Q: What is the target, and where does the binder sit on it?

A: It is an Asp23/Gls24 family envelope stress response protein from Streptomyces. The site is a helix end and the loop after it, mixing glutamates, hydrophobic side chains and exposed backbone, with another helix alongside. All structures and binding changes here are computed, not measured.

Q: The target sequence is: MSTDVTERPPVRERGATTVADRVVAKISAQAAKEALGGVPEGGHRPHASVVVHRDAARISVSLELDYPTDVGRRCGAVRARVRGRVEELVGMEVHEVAVHVERLHSPRTAPAARKGRLA

The starting antibody Fv is: VH: QVQLVQSGAEVKKPGASVKVSCKASGYTFILGAIHWVRQAPGQGLEWIGKIHSLNGKTHFNQKFEDRATLTVDRSTSTVYMELSSLRSEDTAVYYCAKSYYFALAYWGQGTTVTVSS VL: DIQMTQSPSSLSASVGDRVTITCRTSGNIDNKLAWYQQKPGKAPKLLIYNANTLADAVPSRFSGSGSGTDYTLTISSLQPEDFATYYCQHYDYKTYTFGGGTKVEIK

Predicted starting complex, target first:
Amino acid sequence: MSTDVTERPPVRERGATTVADRVVAKISAQAAKEALGGVPEGGHRPHASVVVHRDAARISVSLELDYPTDVGRRCGAVRARVRGRVEELVGMEVHEVAVHVERLHSPRTAPAARKGRLA
Amino acid sequence: QVQLVQSGAEVKKPGASVKVSCKASGYTFILGAIHWVRQAPGQGLEWIGKIHSLNGKTHFNQKFEDRATLTVDRSTSTVYMELSSLRSEDTAVYYCAKSYYFALAYWGQGTTVTVSS
Amino acid sequence: DIQMTQSPSSLSASVGDRVTITCRTSGNIDNKLAWYQQKPGKAPKLLIYNANTLADAVPSRFSGSGSGTDYTLTISSLQPEDFATYYCQHYDYKTYTFGGGTKVEIK
Repeated sequence: MSTDVTERPPVRERGATTVADRVVAKISAQAAKEALGGVPEGGHRPHASVVVHRDAARISVSLELDYPTDVGRRCGAVRARVRGRVEELVGMEVHEVAVHVERLHSPRTAPAARKGRLA
Repeated sequence: QVQLVQSGAEVKKPGASVKVSCKASGYTFILGAIHWVRQAPGQGLEWIGKIHSLNGKTHFNQKFEDRATLTVDRSTSTVYMELSSLRSEDTAVYYCAKSYYFALAYWGQGTTVTVSS
Repeated sequence: DIQMTQSPSSLSASVGDRVTITCRTSGNIDNKLAWYQQKPGKAPKLLIYNANTLADAVPSRFSGSGSGTDYTLTISSLQPEDFATYYCQHYDYKTYTFGGGTKVEIK
């Protein structure tokens, strides 16, 4: 019946944190897009979610890439740009930037090659 | 275009306080920080501190932490620097500056503060 | 806090000379360093950030180099308008520290 109130943040704290979290998330998503040089054709813009705790941020970024590409290098560039922009614009310490590649987009020439294998 | 316009020159006696304003325009004010840098006559640049417009978070050069106060008025896009317990060595030109990728790319015109006995 | 040692404190050079100014830091700053030019009576002007990235509208005769604790500003061919004082500056997300400055005088 009763939920332990200590397991959930207070409504007032969540409201204030949510506003700051949304601004940090927008900064993070824009920084990710800049690090990628744009959005893959047919893909979606990066999006981010943020948890702020004790003046530190944990950031999760979801994005899509063209393929083939050096996924590790590009995700590293995203992490670095996101960290730097949040630290510069908001003045928070960034404990973590987790990058999730949700989709890889094949170039037009690669789909034709894959269709040829069915024969 | 980014512009930073500062309040006019001030003359103060030792022990007083001074409050210098910096009005910003030409960018999204809640994104980033306004820094304060001073320069005594014939001397180098000295960083005082910064304030982030979004959340009012401040960081200071330890030398000034006890005497400097930074505040922000988001409705007017204005930052204020107050320096208390003034001494003759606080005579300087005070600049506000806005960062771009951490570097101080945009500067106000400077405000001369003179502390004389 | 990171200490910044800028050298020389002043120098004299002729138009066309190659000028080199150094900035040494007390610890590794990972290229988080900017260079500024300041002329008498004016606010500083950003020349270089991230140790080696030229700011907008800065002439290509200015370049930055170095890594770790040793950084250099170079003016490849000094021009009359380059007579000024130059400052290095370390930055991080909390604090900023200026070097002592280098006054460049034209002979």

How do I read the positions?

A: Numbering is sequential along each chain. Antibody residues carry HC (heavy chain) or LC (light chain), and unlabelled residues are the target's. Each mutant is built on the reference, the best design so far, and replaces it only by improving on it.

Q: Would HC G32->F + HC H52->Y outcompete the starting design?

A: No, it is predicted to lose badly. HC G32, in CDR-H1, makes a backbone-to-backbone hydrogen bond with L89, and HC H52, in CDR-H2, rests on V90 and G91. The mutant has no reliable pose to inspect. A ring replacing glycine may not fit so close to the target, but neither edit is isolated.

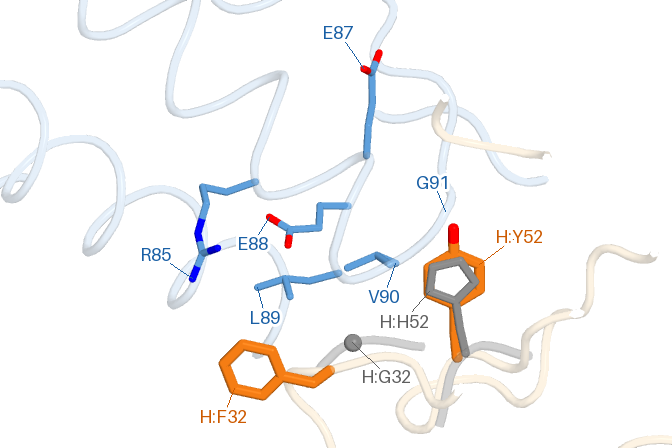
HC H52->Y + HC G32->F near target E87 to G91, with old side chains gray, new ones orange and target residues blue. Throughout, dashed lines are the polar contacts of just the one model drawn; a bond that most other predictions lack is treated as absent in the text.

Q: What does HC H52->V + HC Y100->R do to affinity?

A: It sharply lowers the predicted affinity. Valine offers less surface than histidine for V90 and G91, while HC Y100, in CDR-H3, only grazes E88 to begin with. The pose is again uncertain, so contacts cannot settle the cause.

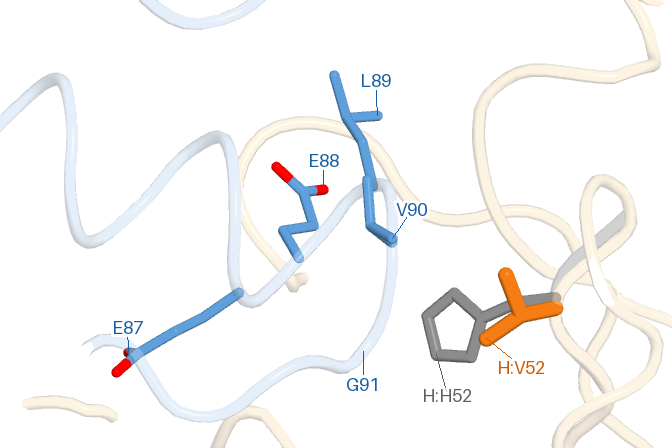
HC H52->V near target E87 to G91, with the mutant laid onto the earlier pose.

Q: How does HC L54->F + HC Y100->H fare?

A: It fares better in the prediction and becomes the reference. HC L54 lies against V23 and V90, whereas phenylalanine reaches A20, V90 and M92, a hydrophobic patch suited to a broad nonpolar ring. HC position 100 only brushes E88 either way. The ring is the likelier cause, though the edits are not separated.

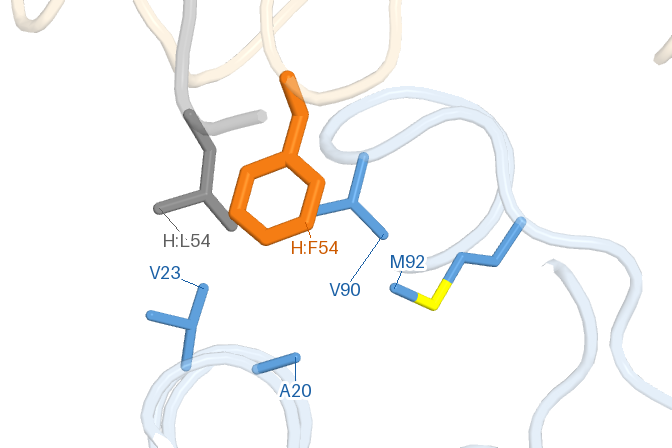
HC L54->F with target A20, V23, V90 and M92.

Q: What is HC L31->D + HC A33->V likely to do to binding?

A: Likely diminish it greatly. HC L31 skims V23, I27, L89 and V90, nonpolar company for an aspartate, which keeps only a faint touch on L89. HC V33 presses on L89, where alanine just brushes E88. The pose shifts, and despite new contacts elsewhere, HC G32 loses its backbone bond and HC F54 leaves A20 and M92.

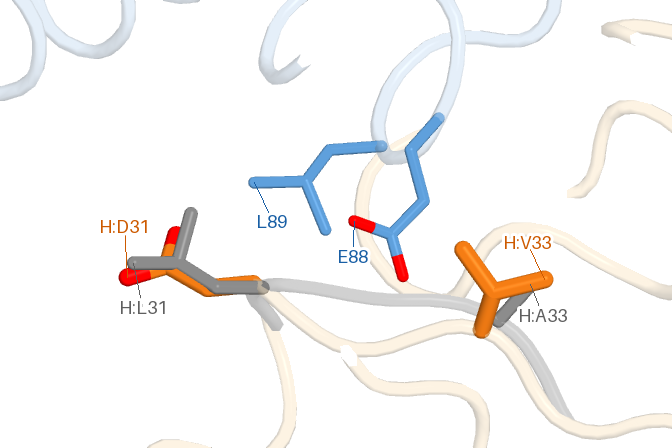
HC L31->D + HC A33->V near target E88 and L89, with the old binder laid onto the new pose.

Q: Would HC G32->D + HC F54->Y beat the reference?

A: No, it is expected to lose by a wide margin. Aspartate gives up glycine's bond with L89 and sits near E88, where like charges probably repel. The pose moves, and HC Y54 meets V23 instead of A20, V90 and M92.

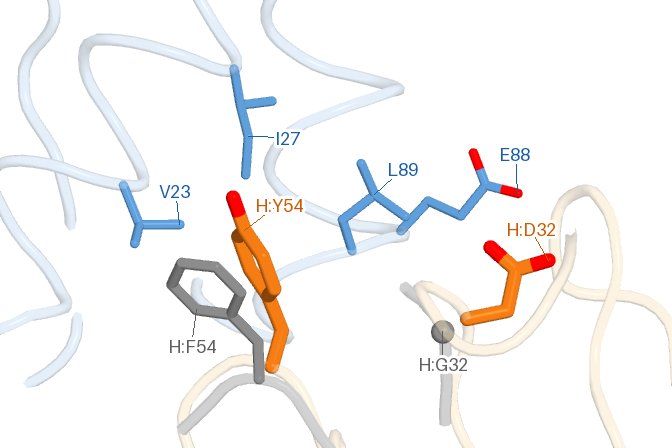
HC F54->Y + HC G32->D near target V23, I27, E88 and L89, with the old binder laid onto the new pose.

Q: What happens to affinity with HC K57->P + HC S99->D?

A: Predicted affinity falls. HC K57 lightly touches D55, G91 and E93, and proline, only skimming V90 and G91, removes a positive charge near two acids. HC D99 loses serine's hydrogen bond to E88 and brings another acid near it. HC H52 gains a bond to the G91 backbone, but HC N55 loses its bond to V90 and HC F102 its bond to E88.

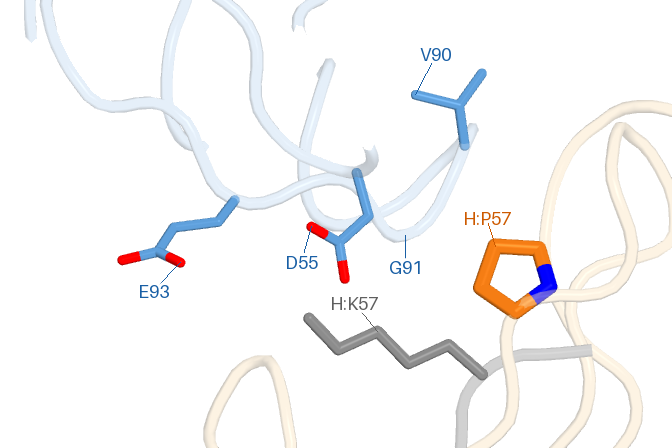
HC K57->P with target D55, V90, G91 and E93.

Q: How does HC L31->W compare?

A: It fares worse in the model. Tryptophan settles against V23 alone, replacing leucine's light contacts with V23, I27, L89 and V90. This single edit suggests that the bulky ring fits the spot less well, even though it is hydrophobic.

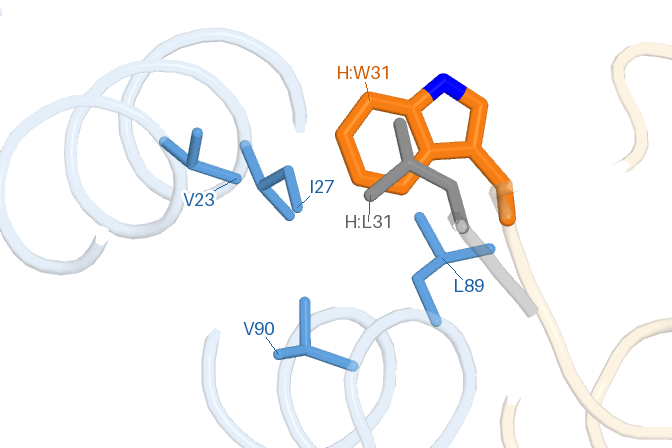
HC L31->W with target V23, I27, L89 and V90.

Q: What is the likely effect of HC F54->H + HC F102->Y?

A: Likely much weaker binding, by the prediction. The smaller, more polar HC H54 keeps V90 but loses A20 and M92. HC Y102 retains phenylalanine's contacts with G84 and E88 and adds a hydrogen bond to E87. The visible loss is at the hydrophobic patch, but the tyrosine could also contribute.

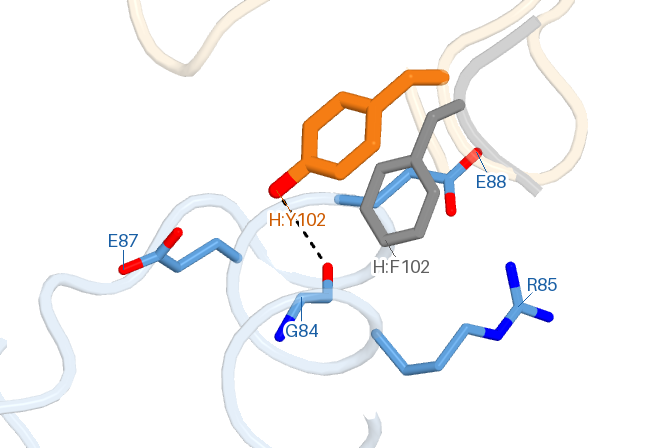
HC F102->Y with target G84, R85, E87 and E88.

Q: Would HC Y101->I + HC F102->L outcompete the reference?

A: No, it is predicted to lose. Both CDR-H3 positions keep their backbone bonds to E88. But isoleucine drops tyrosine's hydrogen bond to E34 and its packing against E34 and R85, and leucine no longer reaches G84. Rings seem to cover this helix face better.

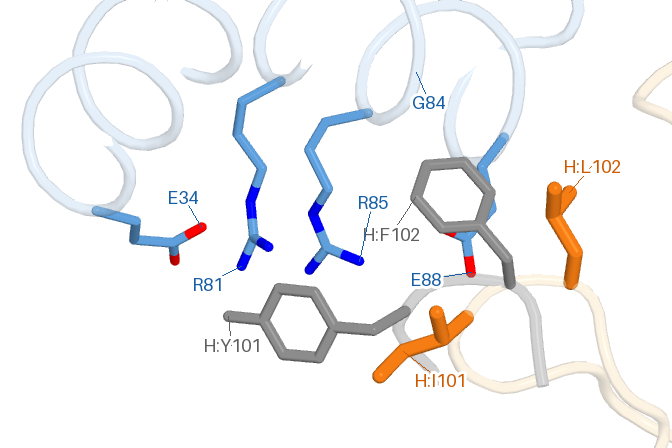
HC Y101->I + HC F102->L with target E34, R81, G84, R85 and E88.

Q: What does HC H52->Y + LC Y93->F do to affinity?

A: It raises predicted affinity, and both edits enter the reference. In the outgoing reference, HC H52 bonds to the E87 and E88 backbone and touches V90 and G91. Tyrosine keeps the E87 bond and lies along E88 through G91. In CDR-L3, LC F93 extends tyrosine's E87 contact to G91 and E93, and LC K94 gains a salt bridge with E93. Credit cannot be divided, but HC Y52 evidently can fit, which casts suspicion on HC G32->F in the first mutant.

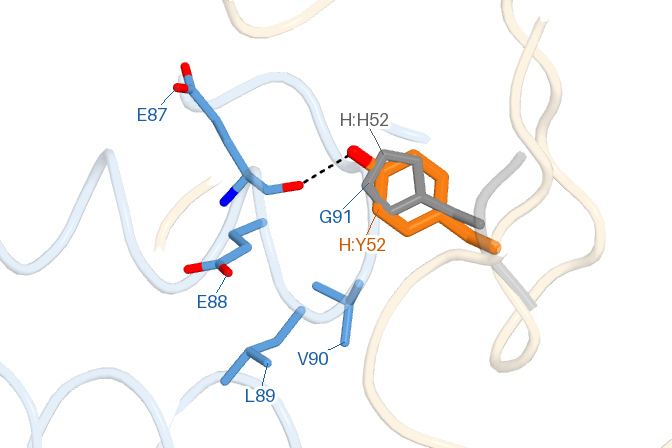
HC H52->Y with target E87 to G91.

Q: How does HC G32->A + HC Y52->M fare?

A: Far worse, as modelled. Alanine adds only a methyl group, yet the backbone bond with L89 goes. Methionine covers L89 to G91 but loses the E87 bond and E88 contact. New contacts appear elsewhere, while HC F54 leaves M92 and the LC K94 salt bridge breaks.

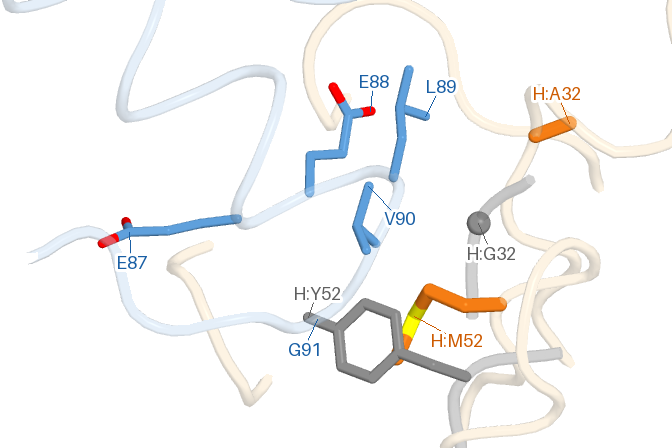
HC Y52->M + HC G32->A with target E87 to G91.

Q: What is HC N55->L + LC F93->T likely to do?

A: It is expected to diminish binding. Leucine touches D55 and M92, but its side chain cannot replace asparagine's hydrogen bond to the V90 backbone. The short threonine makes no lasting contact where phenylalanine spans E87, G91 and E93. The LC K94 salt bridge also goes, as does CDR-H3 packing against G84 and R85.

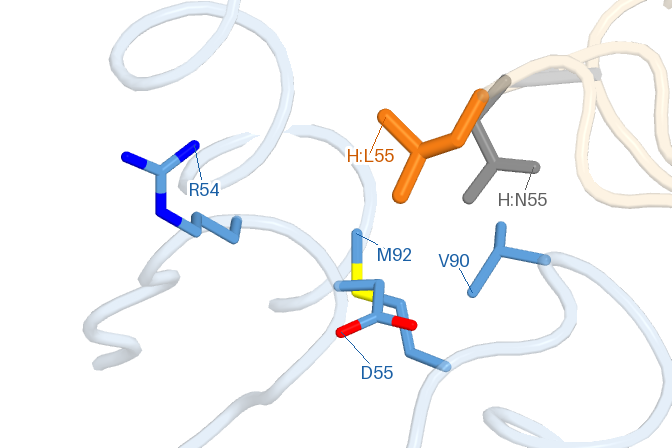
HC N55->L with target R54, D55, V90 and M92.

Q: Would HC S99->H outcompete the reference?

A: Yes, it is predicted to, and it becomes the reference. Serine by now only grazes E88, whereas histidine lies against it and hydrogen-bonds to its backbone, probably thanks to a longer reach and a ring that can donate a bond. HC K57 also gains contact with D55, and HC F102 with E87. This gain belongs to a single edit.

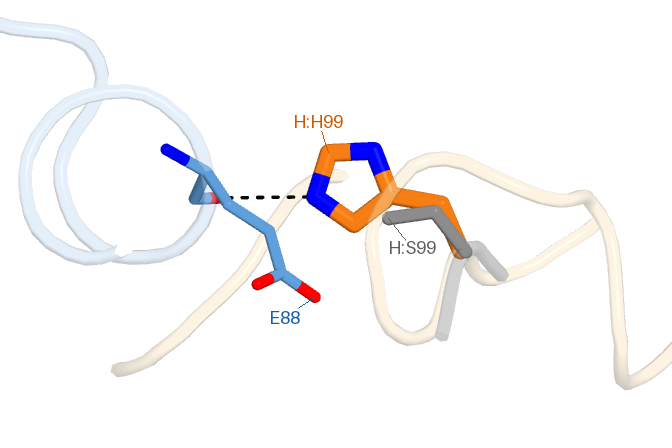
HC S99->H with target E88.

Q: What does HC Y52->H + HC F102->N do to affinity?

A: It lowers predicted affinity. Histidine bonds to the E87 and E88 backbone but covers only V90 and G91. Asparagine holds E88 but gives up G84 and E87. The HC K57 contact with D55 and the LC K94 salt bridge vanish too. Extra hydrogen bonds apparently do not repay the lost coverage.

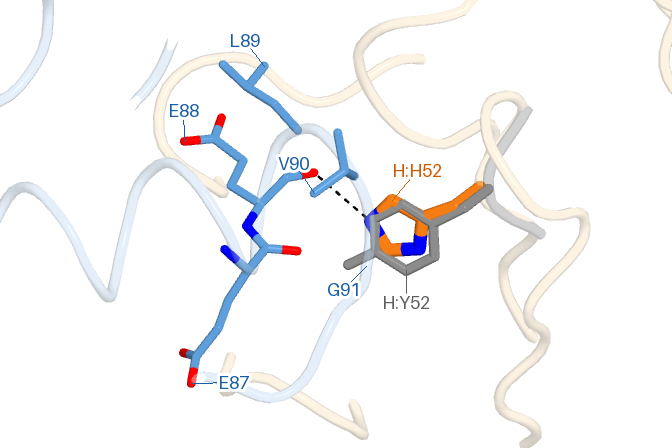
HC Y52->H with target E87 to G91.

Q: Which design is best overall?

A: The one carrying HC H52->Y + HC L54->F + HC S99->H + HC Y100->H + LC Y93->F. It is predicted to bind far better than the start, with a confidently modelled interface.

Its sequence is: VH: QVQLVQSGAEVKKPGASVKVSCKASGYTFILGAIHWVRQAPGQGLEWIGKIYSFNGKTHFNQKFEDRATLTVDRSTSTVYMELSSLRSEDTAVYYCAKHHYFALAYWGQGTTVTVSS VL: DIQMTQSPSSLSASVGDRVTITCRTSGNIDNKLAWYQQKPGKAPKLLIYNANTLADAVPSRFSGSGSGTDYTLTISSLQPEDFATYYCQHYDFKTYTFGGGTKVEIK

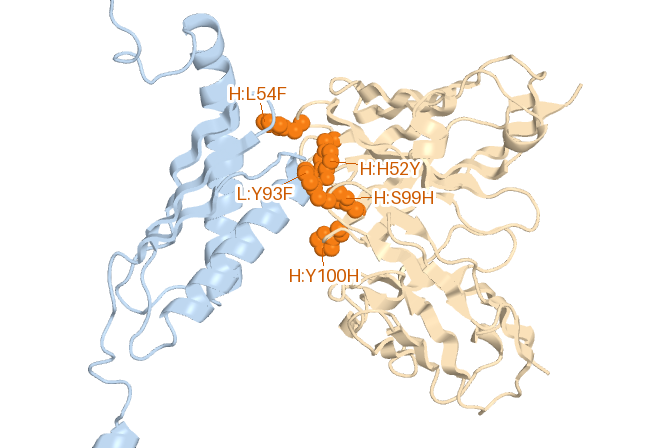
The final complex, with the target pale blue, the binder pale orange and side chains that differ from the start as orange spheres.

Q: So what does this target want from a binder?

A: The predictions favor reading the backbone from E87 to V90 with hydrogen bonds: HC Y52 to E87, HC H99 and the HC Y101 backbone to E88, HC G32 to L89 and HC N55 to V90. They favor rings around that core, with HC F54 on A20, V23, V90 and M92, HC Y101 and HC F102 along the helix, and LC F93 over E87 and G91 to E93. At the edges, HC K57 and LC K94 pair with D55 and E93.

They disfavor any tested replacement of HC G32, tryptophan at HC 31, acids near E88, more polar rings at HC 54, and trading the interface's aromatic side chains for smaller ones. Apart from the tryptophan, those warnings come from paired edits, so each remains an inference.